# Nanobody substitutions against a bacterial restriction endonuclease

The surface covered by the starting nanobody was a largely helical face of a bacterial restriction endonuclease, where hydrophobic side chains lay among acidic ones. The target sequence may represent just one domain of the enzyme.

Target: MKNYVEKTIIGKVNEMLSRKKKQKFVWNDSIYEDLKIYLSIDERGQLGEEIIYDICKDISGLNIEYDSSVTDNEKGYDIIINNKKVEVKTATITSGSGMFQHEHLEAQRDYDYILFLDIAPNEVFLTLTKKQDVMWRRKKGDPANKTAIHRRPNGDYKCDFTIKHIKNNGIPKFRNFKTSQIKIKQDIINIIKHIL

Starting nanobody: DVQLVESGGGVVQPGGSLRLSCVASGYTSSLFATGWYRQAPGKEREKVAHIFLRRITFYADSAKGRFTISRDESKNTVYLQMNSLRPEDTAAYYCRAGFLGTFRAYWGQGTLVTVSS

Residues are numbered sequentially along each chain, with no antibody numbering scheme. All structures and changes in binding described here were computed, and none was measured.

At the start, the binder's F32 (CDR1) and F52, L53 and I56 (CDR2) surrounded target L47, while several polar side chains engaged target D34. Each mutant was built on, and compared with, the best design so far, called the working design. All substitutions were in the binder.

## G101→R, T102→L and F103→Y

With G101→R, T102→L and F103→Y in CDR3, predicted binding was far weaker. Originally, G101 had grazed target Y32 and K183, T102 had grazed Y32, and F103 had rested against target N122. The mutant could not be placed on the target with confidence, so there were no reliable new contacts to explain the result.

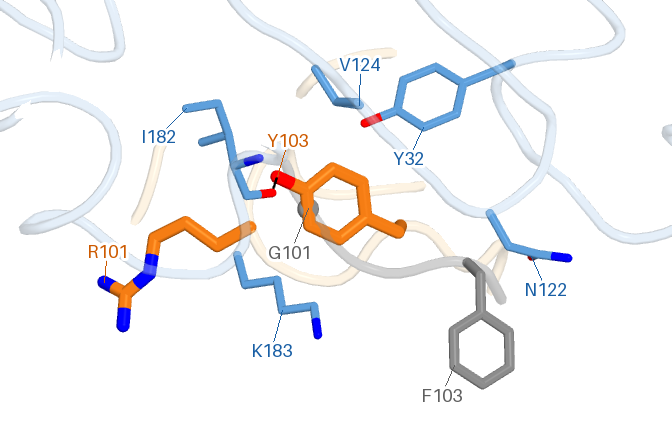
F103→Y and G101→R near target Y32, N122 and K183, with old side chains in gray, new ones in orange and target residues in blue. Here and below, any dashes link polar atoms that lie close in one sampled model; only those that persist from model to model count as bonds in the text.

## L53→N, F99→Y and T102→V

The mutant carrying L53→N, F99→Y and T102→V ranked about level with the start, which remained the working design. In CDR2, leucine's packing against target L47, E50 and I51 gave way to a hydrogen bond from asparagine to target D54. In CDR3, Y99 picked up a faint contact with target Y32 and V102 lost one. Gains and losses may have cancelled.

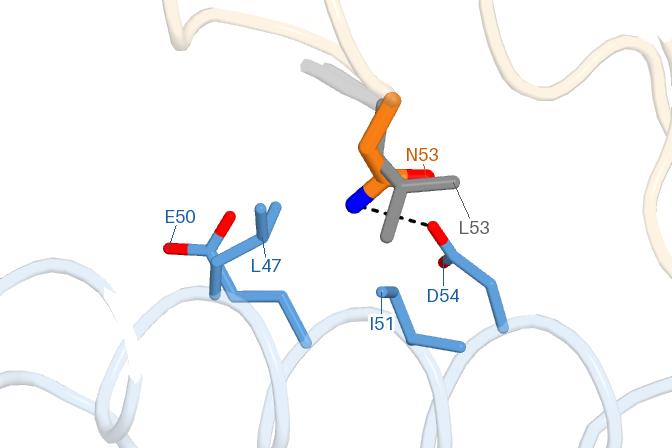
L53→N beside target L47, E50, I51 and D54.

## L53→G and F103→Q

The calculation favored L53→G with F103→Q, and this became the working design. Glycine gave up most of the leucine's packing, but the neighboring binder R54 now lay against target E50 and hydrogen-bonded to it through its backbone. Q103 replaced an aromatic contact with target N122 by a hydrogen bond to that residue's backbone. Glycine may have let CDR2 settle differently, although neither substitution was tested alone.

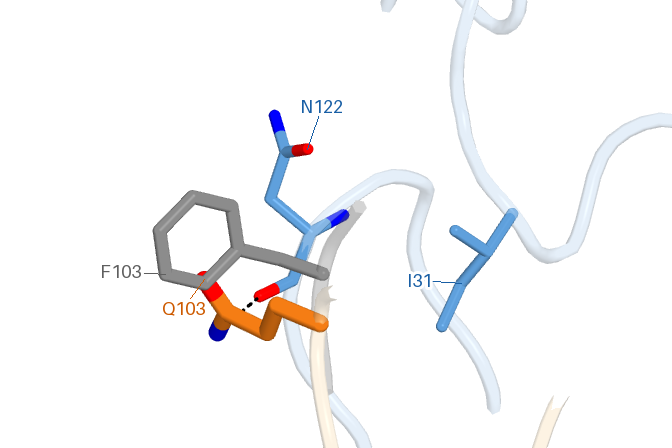
F103→Q with target I31 and N122.

## R104→K

R104→K left predicted binding essentially unchanged and was not kept. This CDR3 arginine had only brushed target I31, and lysine made no lasting contact, as might be expected of a peripheral position.

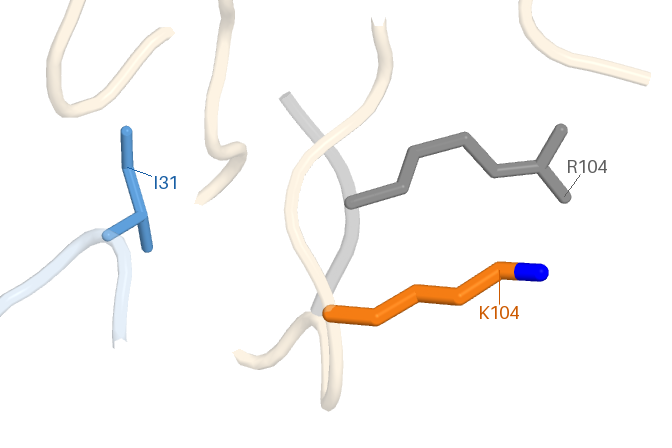
R104→K near target I31.

## S29→E and F32→V

Two CDR1 substitutions, S29→E and F32→V, made little difference to the ranking and were set aside. Serine had scarcely reached target K185, whereas glutamate lay against I184 and K185 and hydrogen-bonded to the K185 backbone. The smaller valine kept target Y32 but lost L35 and L47, possibly offsetting that gain.

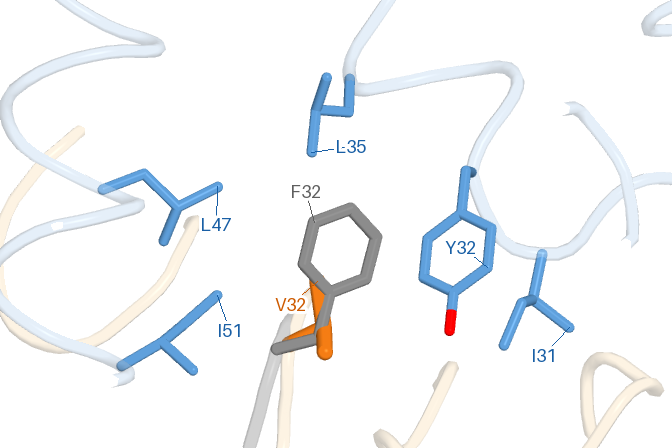
F32→V among target Y32, L35 and L47.

## G101→I

G101→I ranked far higher and became the working design. Glycine had only skimmed target Y32, I182 and K183, while isoleucine nestled against target I55, I184 and I188. The binder's L100 also gained packing and a backbone hydrogen bond with target Y32, and its R54 formed a salt bridge with target E50. This single substitution in CDR3 probably worked by covering a hydrophobic patch that glycine had left unused.

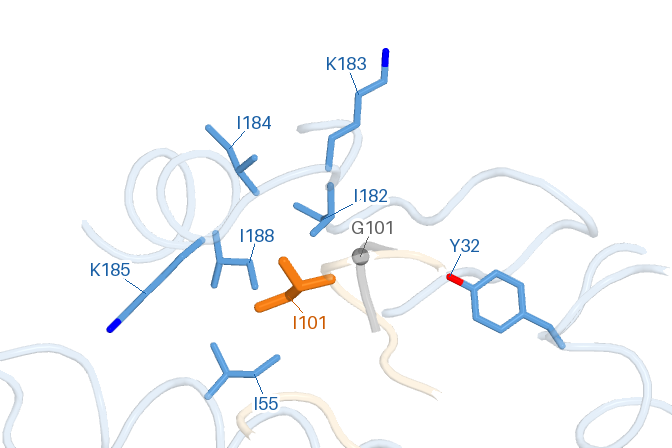
G101→I with target I55, I184 and I188.

## F32→L, R54→W and F58→Y

Combining F32→L, R54→W and F58→Y was strongly disfavored by the calculation. Tryptophan spread over target E50, Y53, D54 and Y66 and hydrogen-bonded to D54, but could not reproduce arginine's salt bridges to E50 and D54. In CDR2, F58 had contacted target K2, Y4, Y38 and L39, and tyrosine kept only Y38. L32 exchanged target I31 and L35 for L47. The lost charge pairing was one plausible cause among several.

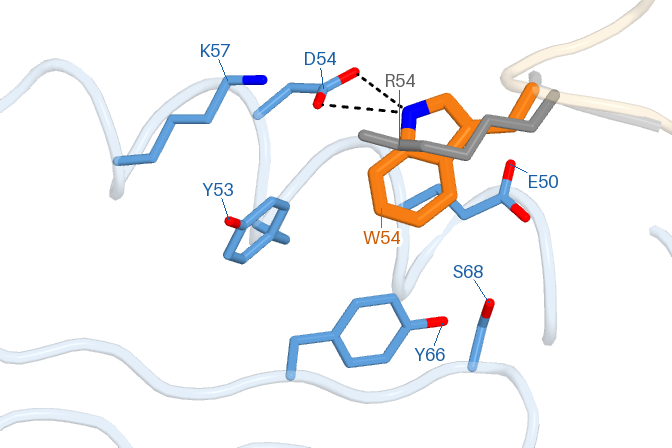
R54→W beside target E50, Y53, D54 and Y66.

## F58→Y and I101→E

Predicted binding was much weaker with F58→Y and I101→E. Y58 again retained only target Y38. Glutamate left the patch formed by target I55, I184 and I188 and lay against K185 instead. A carboxylate is costly to bury among hydrocarbon side chains, which may explain its withdrawal.

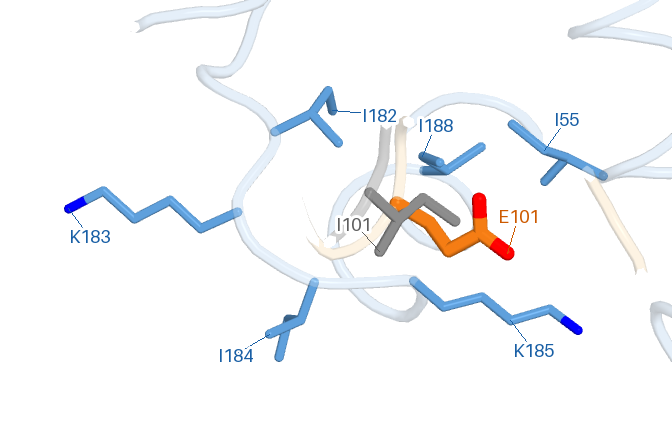
I101→E near target I55, I184, K185 and I188.

## F52→L, Y59→L and L100→A

The F52→L, Y59→L and L100→A mutant ranked far lower. L52 held on to target D34 and L35 but lost Y38 and L39. In CDR2, Y59 had touched target M1 and made backbone hydrogen bonds with K2 and Y4, none of which survived. A100 kept the backbone hydrogen bond to target Y32 but lost leucine's packing against Y32, L117, I119 and V124. All three side chains shrank and shed contacts, so the cost may have been shared.

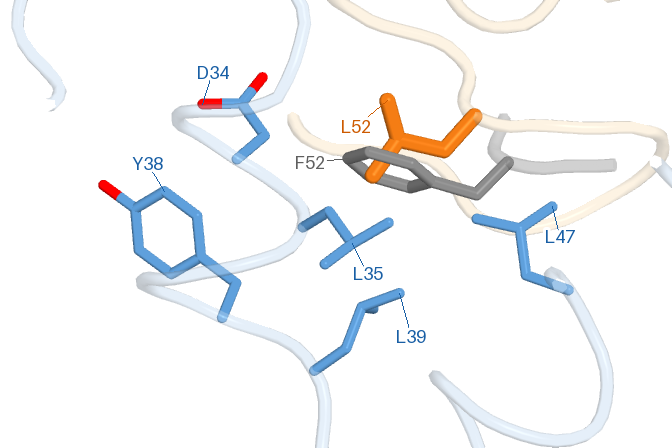
F52→L among target D34, L35, Y38 and L39.

## S30→N, L100→P and A105→S

S30→N, L100→P and A105→S together weakened predicted binding sharply. The binder shifted on the target, and P100 touched I51 instead of Y32 and the strand residues L117, I119 and V124. Proline has no backbone NH and restricts loop shape, which may explain why the hydrogen bond to Y32 also disappeared. In CDR1, N30 traded target I55 for a glancing contact with D54, while S105 in CDR3 made closer contact with target I31.

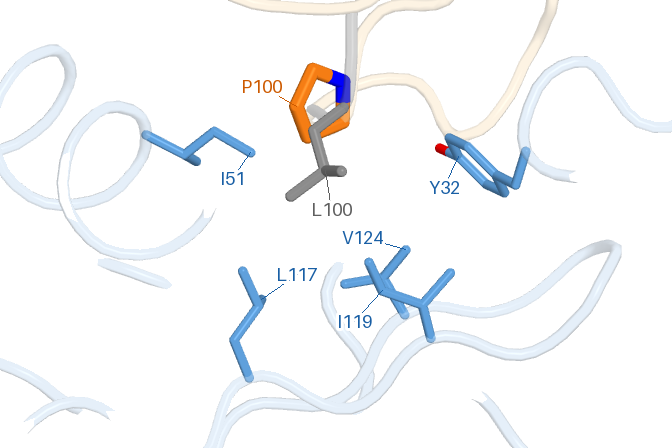
L100→P with target Y32, I51, L117, I119 and V124.

## F32→Q, I56→T and Y59→W

The calculation strongly disfavored F32→Q, I56→T and Y59→W. Again the binder moved. Q32 left target I31, Y32 and L35 for I51, T56 kept target L39 but lost E43, and W59 lost the hold on the target's N-terminus. Putting polar groups on hydrophobic surface probably hurt, though the shift made individual effects hard to separate.

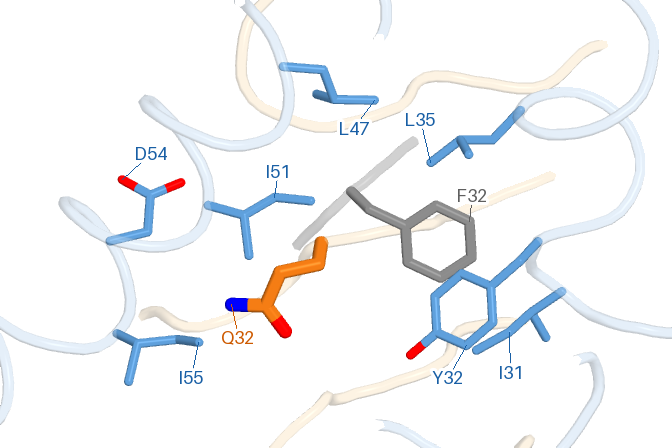
F32→Q near target I31, Y32, L35 and I51.

## G53→N and L100→Y

With G53→N and L100→Y, the mutant ranked well below the working design. N53 hydrogen-bonded to target D54, where glycine had only grazed L47 and E50. Y100 abandoned target Y32, L117, I119 and V124 for I51 and I55, and the binder changed position. Asparagine had been tolerated in an earlier combination, so a poor fit of the bulky ring seemed the likelier cause.

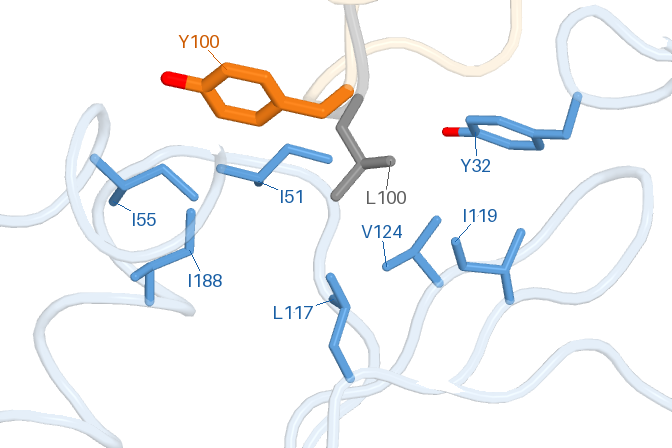
L100→Y with target Y32, I51, I55, L117, I119 and V124.

## R54→G and F58→Y

R54→G with F58→Y gave far weaker predicted binding. Glycine preserved the backbone hydrogen bond to target E50, but lost the packing there and the salt bridges to E50 and D54. Y58 was once more confined to target Y38. Removing arginine's positive charge from near target K57 evidently did not make up for these losses.

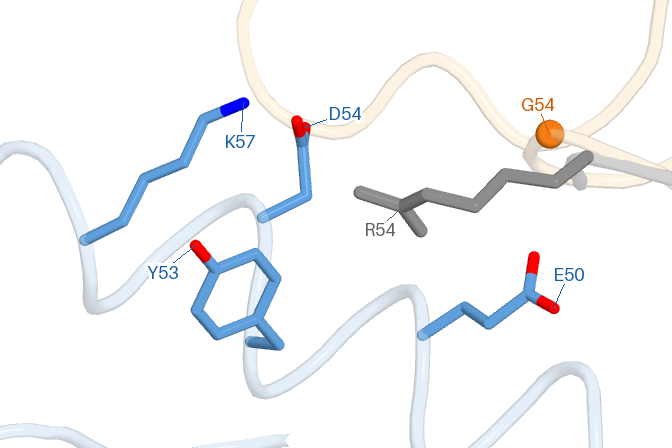
R54→G beside target E50, D54 and K57.

## S30→G, F99→S and L100→I

Predicted binding was stronger with S30→G, F99→S and L100→I, and all three entered the working design. Isoleucine kept leucine's packing against target Y32, L117, I119 and V124 and added I51, though the backbone hydrogen bond to Y32 was lost. The binder's Q103 now hydrogen-bonded to that tyrosine. G30 loosened contact with target I55, and S99, like F99, only skimmed target I31 and Y32. A better aliphatic fit at position 100 was plausible, but was not tested separately.

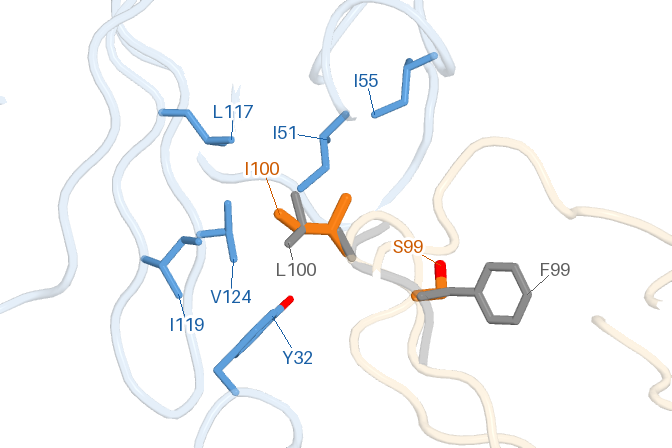
L100→I and F99→S with target Y32, I51, L117, I119 and V124.

## F58→Y and I101→A

F58→Y with I101→A ranked about the same as the working design and was not adopted. Y58 again kept only target Y38. Alanine lost the packing against target I55, I184 and I188, but stayed against K185 and made backbone hydrogen bonds with I184 and K185, which may have compensated. Since F58→Y was tolerated here, the earlier large drops that included it more likely came from the substitutions at positions 32, 54 or 101, although the background differed.

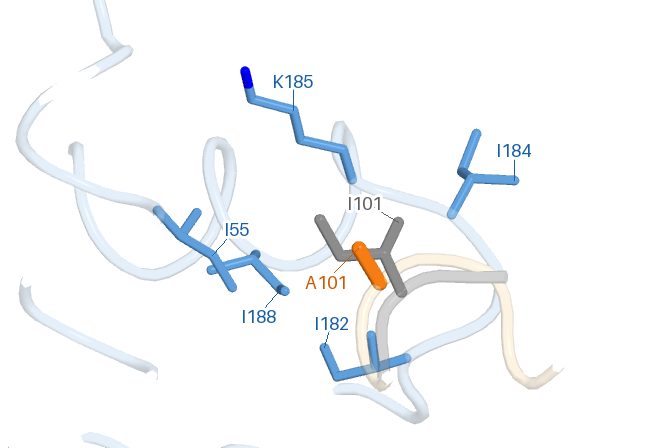
I101→A near target I55, I184, K185 and I188.

## The final design

The best design carried S30→G, L53→G, F99→S, L100→I, G101→I and F103→Q. It ranked far higher than the start, with a confidently predicted interface.

Final nanobody: DVQLVESGGGVVQPGGSLRLSCVASGYTSGLFATGWYRQAPGKEREKVAHIFGRRITFYADSAKGRFTISRDESKNTVYLQMNSLRPEDTAAYYCRAGSIITQRAYWGQGTLVTVSS

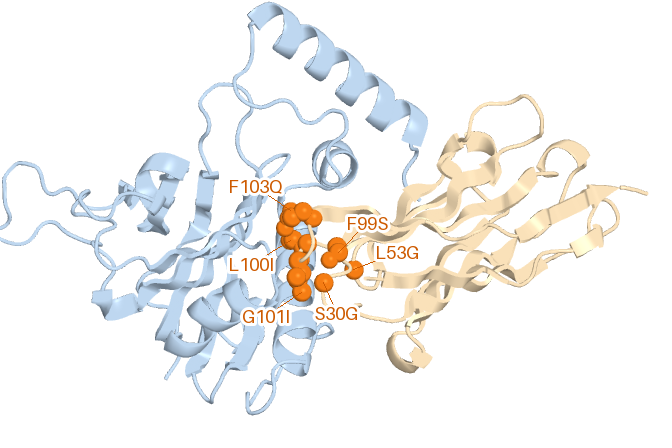
The whole final complex, with the target in pale blue, the binder in pale orange and side chains that differ from the start as orange spheres.

## What this target wants from a binder

The predictions favored aliphatic side chains at two neighboring CDR3 positions. The clearest evidence was for isoleucine at 101, against target I55, I184 and I188, although alanine was tolerated in a mutant that gained backbone hydrogen bonds. Position 100 suited isoleucine or leucine, reaching target Y32, L117, I119 and V124.

In CDR2, the calculation favored keeping R54 opposite the acidic target pair E50 and D54, with glycine beside it at 53. The binder's F32, F52 and I56 covered the hydrophobic surface around target L35, L39 and L47, while F58 and Y59 held the target's N-terminus. Polar contacts completed the interface, including Q103 with target Y32 and framework K47 with target D34.

The predictions argued against a charge at 101, against alanine, proline or tyrosine at 100, and against replacing R54 or Y59. These warnings all came from mutants with several substitutions, so each is an inference.